# Tuning a minibinder against a DUF302 protein

The target is a DUF302 domain-containing protein from Sulfurihydrogenibium, and the binder is a 66-residue miniprotein.

Target sequence: MKKGYYYVVIKNGNFDKVNDVLKTEIENHKWGVIHTMNVDKTVKSNTPHKTYLLCRADYLTEGLKFNKDVISVLIPCRISIYQDKNNIKILVEDVEASSSNFGVEDKRFKAFLKQVSEEMKSILQKTADHFEKRQNNPSM

Starting binder: SVTFTATVGDNEHSVTASPDPDLVDEDDPDGVQITAVGVYYPDEDSDAVLARLEELAKAYLAANAQ

The predicted pose of the binder on its target:
């Protein structure tokens, strides 16, 4: 399986506003932010860049029942947001696609990982939806 | 505004685009705001993907204006 990653791009977006909506959508999906990596500060960049380390206890509990080793390698789920020129990008790994590197063949485990991937896609899509509406309403 | 899907390479992308006077300049007289959602492969140039989606968005906006 060719490995890809999910993205959102918002042209000429405001980083702080997009970041606030992203955090809200993470919370709306019942995911916790267990740590924030301030990548921009680490690399001393003037361009904003953060990575959120995410956990949702029910998914973690279920995943460990399938395969403790594979889940321990895959966690935590991570969403990155950064400014690239005048664009805001949000990126997340497709964990179902990544699991192919571990030879995961169990159909129910694959379906679980697909469910996690769909959660990540939904967070990105809902964040993007907010800015479609906000571009039509310039209250940014 | 227009909302559409488009295939670039092997991936499908969802795009919402609107004309945006703040993005109009001498190098881009039809400047558009874009919000796009999809998948990138690591070997793709994400800037080139965005440029292609912008090109399509402008075409869809022109067609919708008719």

The site centers on a target strand running from Y5 to K11, with loops at either end and a nearby helix carrying A128 and E132. The binder's third strand pairs with this strand through backbone hydrogen bonds, while its second strand and its helix contribute side chains.

All structures and binding effects here are computational predictions, with no experimental measurements behind them. Mutations always refer to the binder, and each candidate is compared with the parent sequence, the best design up to that point.

## H13Q

What does glutamine do at position 13, in the second strand?

Result: Predicted binding is sharply reduced. H13 packs against target Y7 and hydrogen-bonds to it, whereas the mutant cannot be placed reliably on the target. Glutamine can also form hydrogen bonds, so the histidine ring's shape may be what matters.

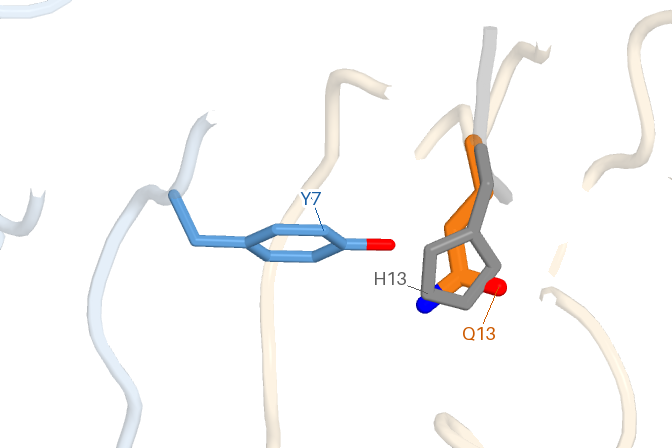
H13Q beside target Y7, with the old side chain gray, the new one orange and target residues blue. Only one of the repeated predictions is pictured each time, with dashes for its possible hydrogen bonds; the text goes by what most predictions agree on, which may be fewer bonds.

## Y41D

How does aspartate fare in the loop after the third strand?

Result: Y41D reduces predicted binding. Y41 lies against target K2, K3 and G4, but aspartate only grazes K3. The binder shifts, and H13 loses its hold on target Y7. Despite the nearby lysines, negative charge apparently cannot replace the ring's broad surface.

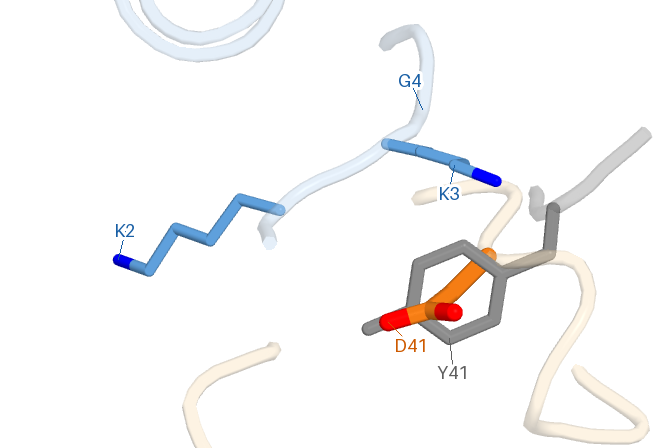
Y41D with target K2, K3 and G4.

## Y40E

What happens with glutamate at the end of the third strand?

Result: Predicted binding is reduced. Y40 packs against target Y5, Y7 and L91. Glutamate keeps the backbone pairing and tyrosine contacts, adding a hydrogen bond to Y5 and a salt bridge to target K89. However, the L91 contact goes, as does binder S46's hydrogen bond to K89. This patch seems to prefer an aromatic ring.

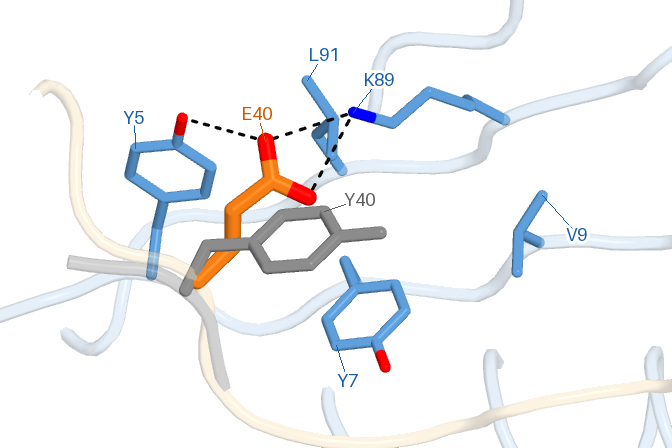
Y40E with target Y5, Y7, V9, K89 and L91.

## D28E

Does a longer acid matter in the loop before the third strand?

Result: The mutation reduces predicted binding. D28 only brushes target K11, and glutamate makes no lasting contact. So small a difference does not readily explain the loss.

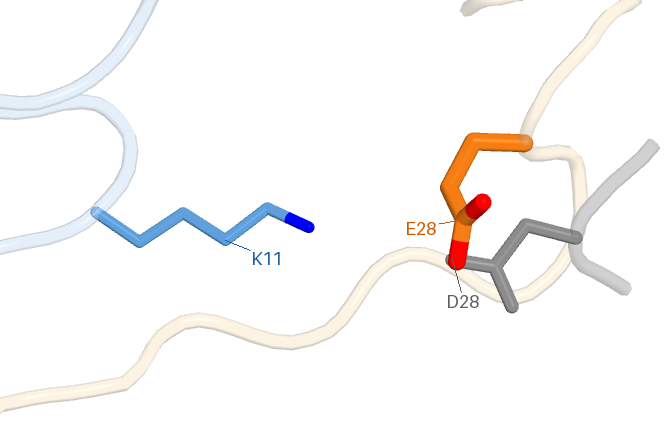
D28E near target K11.

## L50F and E54D

What comes of changing these two positions in the binder's helix?

Result: Predicted binding is improved, and this candidate becomes the parent sequence. L50 packs against target V9, while phenylalanine reaches both V9 and K11. D54 retains the salt bridge that E54 makes to K11. Elsewhere, binder D10 gains a salt bridge to target K2 and binder I34 packs against K11, though T16 and S46 lose hydrogen bonds.

The larger ring plausibly covers more of the valine and the lysine's hydrocarbon stem, but neither mutation is tested alone.

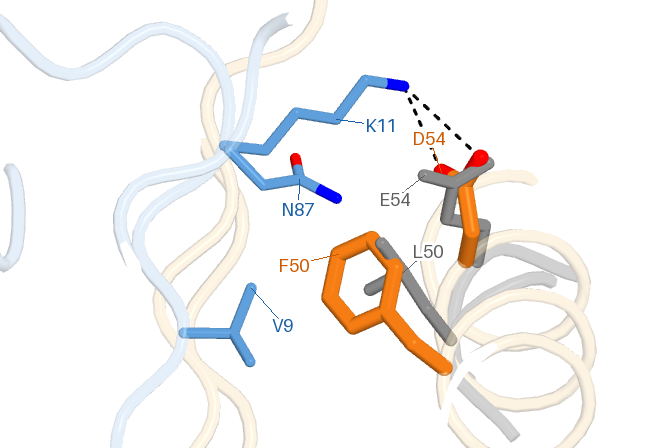
L50F and E54D with target V9, K11 and N87.

## T35E

How does glutamate do within the third strand?

Result: Predicted binding falls steeply. T35 sits against target A128 and E132 and hydrogen-bonds to the backbone of F131. The mutant has no dependable docked structure. A longer side chain may crowd this helix, and its charge could repel E132.

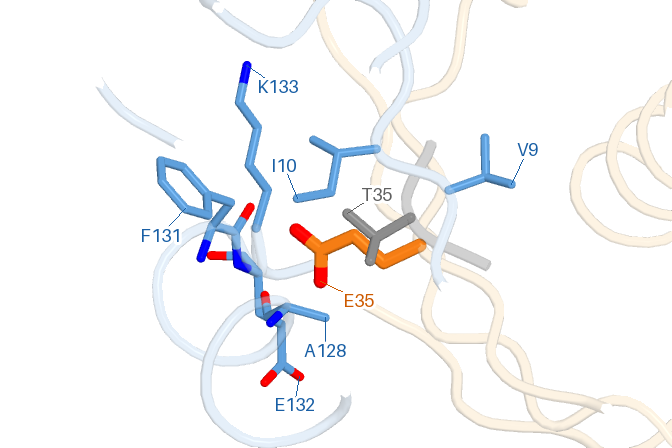
T35E with target residues including A128, F131 and E132.

## D43Y and E44R

What follows from replacing both acids just before the binder's helix?

Result: The pair greatly reduces predicted binding. D43 packs against target K2 and forms a salt bridge with it, while E44 has no stable partner. The mutant's placement is uncertain. Losing negative charge near a lysine-rich loop is a plausible cause, though the mutations cannot be separated.

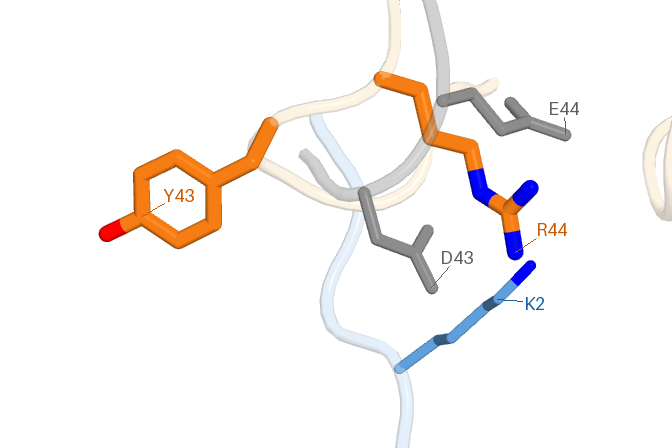
D43Y and E44R near target K2, overlaid on the parent's pose.

## V37P and P42A

What if proline enters the third strand and leaves the following loop?

Result: Predicted binding is strongly reduced, with no convincing complex. V37 packs against target V8, and P42 lightly contacts target K3, G4 and Y5. Proline lacks a backbone NH and tends to distort strands, which makes V37P a suspect, but P42A may also contribute.

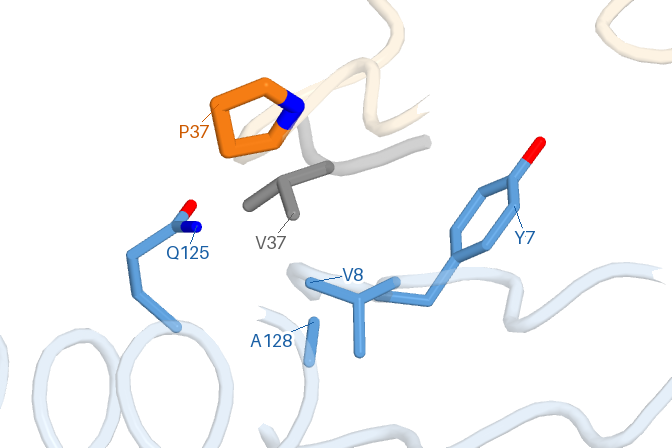
V37P with target Y7, V8, Q125 and A128.

## L23R

How does arginine behave in the loop after the second strand?

Result: Predicted binding is essentially unchanged, so the parent sequence stays. Both side chains pack against target N12. Arginine adds a hydrogen bond to that residue's backbone, perhaps worth little where water can compete for it.

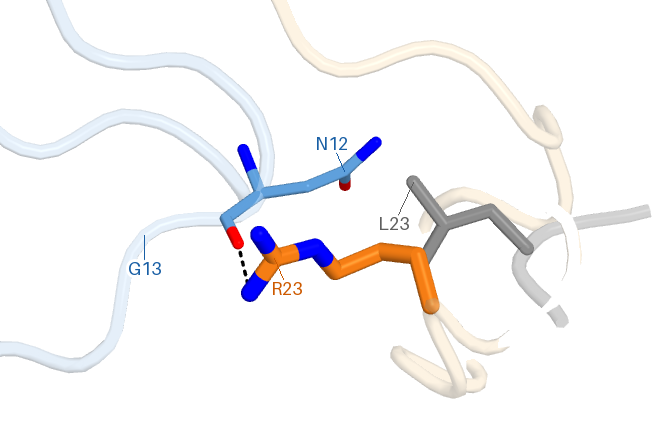
L23R with target N12 and G13.

## H13F and G38I

What do hydrophobic side chains do at these two strand positions?

Result: Predicted binding drops sharply, and the binder finds no reliable position. In the parent, both residues engage target Y7: H13 through its side chain, G38 through backbone pairing. Phenylalanine cannot make histidine's hydrogen bond, and isoleucine adds bulk where glycine has none. Either could be responsible.

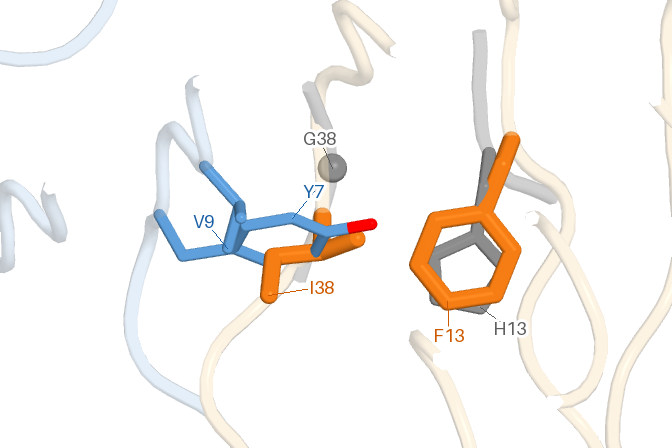
H13F and G38I near target Y7 and V9, overlaid on the parent's pose.

## Y41L

How does leucine compare with tyrosine at position 41?

Result: Y41L lowers predicted binding. Tyrosine's packing against target K2, K3 and G4 gives way to glancing contacts, and binder D10 loses its salt bridge to K2. With both aspartate and leucine falling short, the flat ring seems more important than charge or hydrophobicity alone.

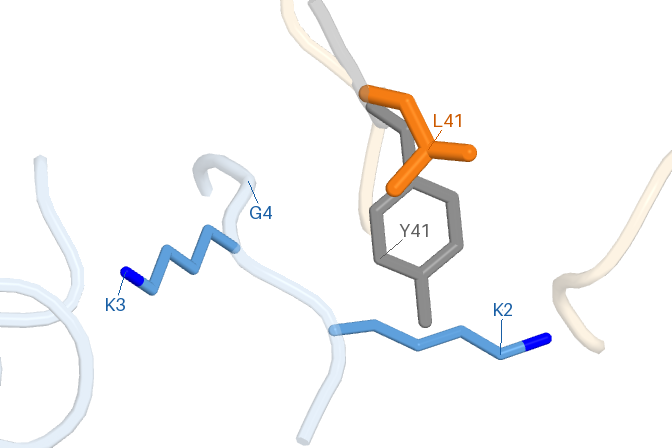
Y41L with target K2, K3 and G4.

## D20E and L53M

What is the effect of conservative swaps in a loop and the helix?

Result: Predicted binding is about the same, and neither mutation is kept. Glutamate gives up D20's salt bridge to target K133, while methionine, like L53, only skims target Y7. The bridge from binder D10 to target K2 also disappears, suggesting that neither charge pair is essential.

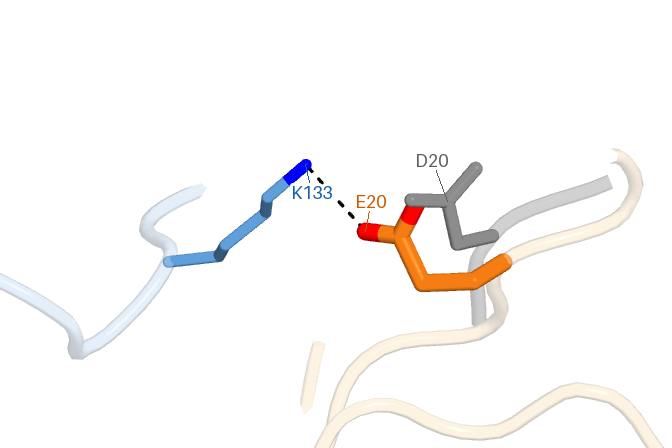
D20E near target K133.

## D10Q

Does the charge at loop position 10 make a difference?

Result: D10Q leaves predicted binding effectively unchanged and is not carried forward. The salt bridge to target K2 becomes a hydrogen bond with some packing. A neutral polar group appears to serve about as well.

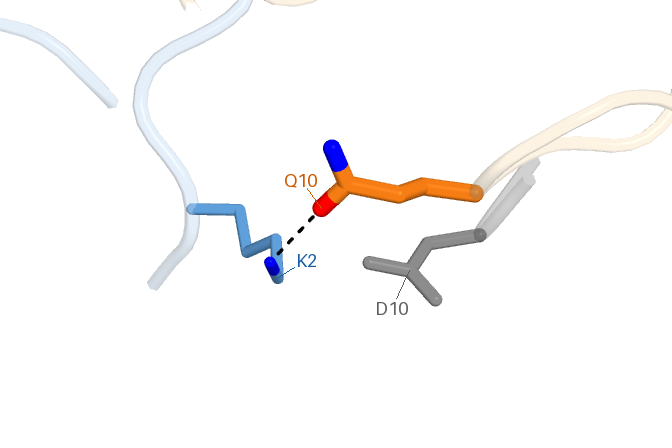
D10Q with target K2.

## S18D

What does aspartate do at position 18, in the second strand?

Result: S18D improves predicted binding and joins the parent sequence. Serine packs against target K133; aspartate keeps that contact and hydrogen-bonds to the lysine's backbone. Binder Q33 also gains packing against target I10, while T35 loses its hydrogen bond to target F131. An acid probably suits the positive surroundings of target K133 and R134.

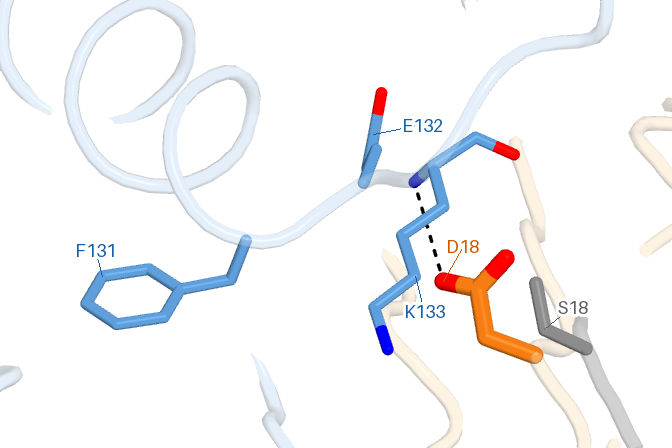
S18D with target F131, E132 and K133.

## T16V and S46R

How do valine in the second strand and arginine in the helix fare together?

Result: Predicted binding is much reduced. T16 packs against target E132 and S46 has a faint contact with target Y5, but the mutant cannot be docked with confidence. Valine removes a hydroxyl beside an acid, and arginine adds bulk and positive charge near target K89. Their separate effects are unknown.

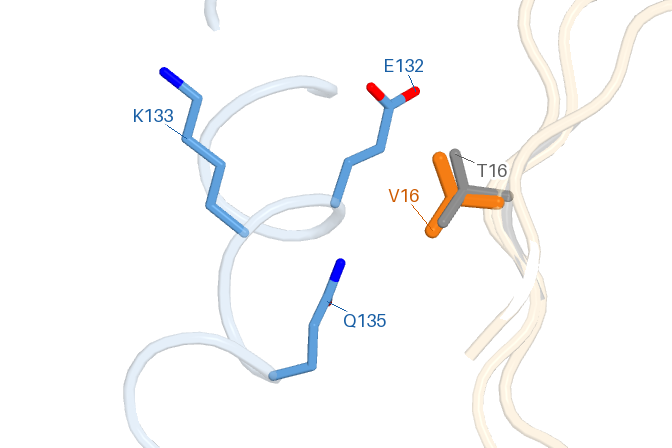
T16V with target E132, K133 and Q135.

## D18E and T35Y

What happens when both of these strand residues grow?

Result: There is a large reduction in predicted binding, and no trustworthy complex emerges. D18 hydrogen-bonds to the backbone of target K133, and T35 rests against target A128 and E132. Together with T35E, this suggests limited room at position 35, although the longer acid at 18 could share the blame.

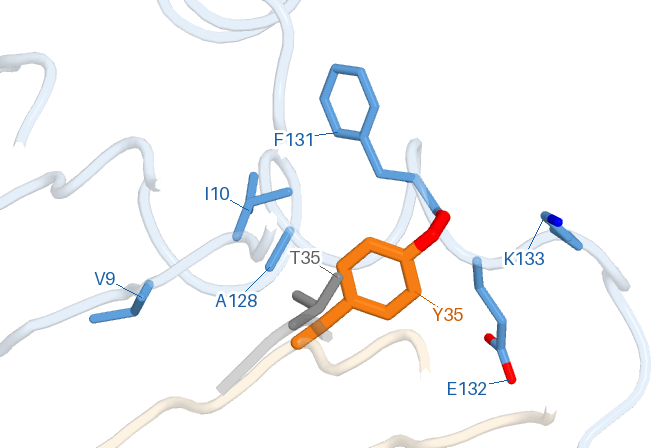
T35Y with target residues including I10, A128 and E132.

## D20Y

How does tyrosine fare at loop position 20?

Result: Predicted binding is improved, and D20Y enters the parent sequence. In the parent, D20 now only grazes target K133, whereas Y20 uses its backbone to hydrogen-bond to target R134. Binder D18 trades K133 for a salt bridge to R134, and binder D22 gains backbone pairing with target N12 and packing against G13. Binder D28 loses a salt bridge to target K11.

The benefit seems to come from the loop settling differently, since the ring itself makes no clear contact.

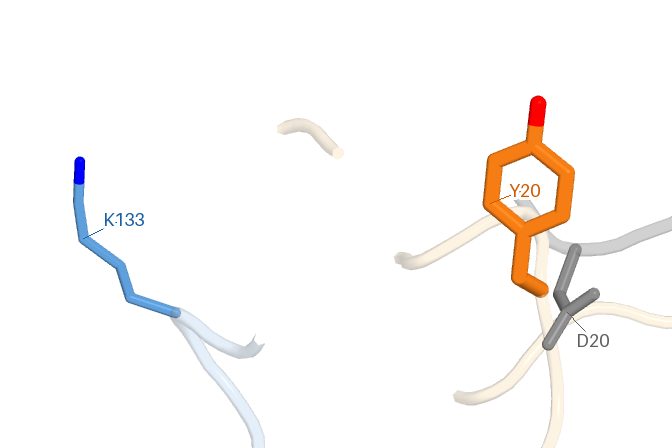
D20Y near target K133.

## P42D

What does aspartate do in place of the proline after the third strand?

Result: P42D sharply reduces predicted binding. Proline only lightly contacts target K3, G4 and Y5, while aspartate packs against K3 and pairs with its backbone. These contacts do not explain the loss. Proline may hold the loop in a useful shape, an idea consistent with the earlier candidate containing P42A.

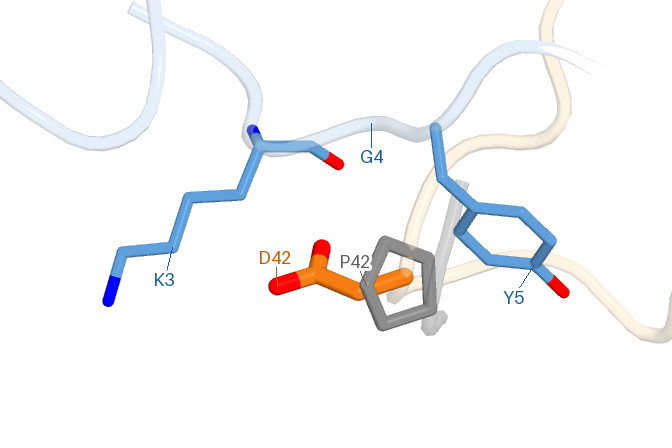
P42D with target K3, G4 and Y5.

## The final design

The best design carries S18D, D20Y, L50F and E54D. Its predicted binding is greatly improved over the start, and its interface is modelled with confidence.

Final binder: SVTFTATVGDNEHSVTADPYPDLVDEDDPDGVQITAVGVYYPDEDSDAVFARLDELAKAYLAANAQ

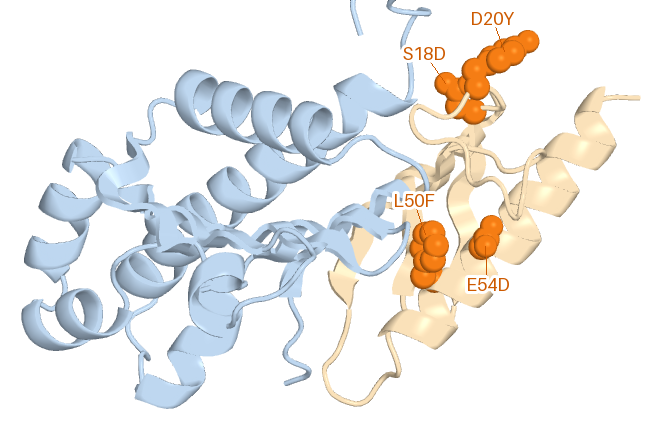
The final complex, with the target pale blue, the binder pale orange and the mutated side chains as orange spheres.

## What this target wants

The predictions favor an intact strand pairing, with binder I34, A36, G38 and Y40 hydrogen-bonded to the backbone of target K11, V9, Y7 and Y5. Around it they favor rings on the binder: H13 against target Y7, Y40 against Y5 and Y7, and Y41 across the K2 to G4 loop. F50 over target V9 and K11 is favored in combination with D54, which pairs with K11.

Near the target's helix, the preference is for a compact threonine at binder position 35 and an aspartate at 18, within reach of target R134. Tyrosine at 20 accompanies closer loop contact with target N12, while binder positions 10 and 23 tolerate the polar replacements tried.

The predictions argue against trading the interface rings for acids or other nonaromatic side chains, enlarging T35, lengthening D28 or replacing P42. Proline at 37, bulk at 38 and changes at 16, 43, 44 and 46 also deserve caution, though that evidence comes only from paired mutations. An added hydrogen bond or salt bridge does not by itself ensure better predicted binding.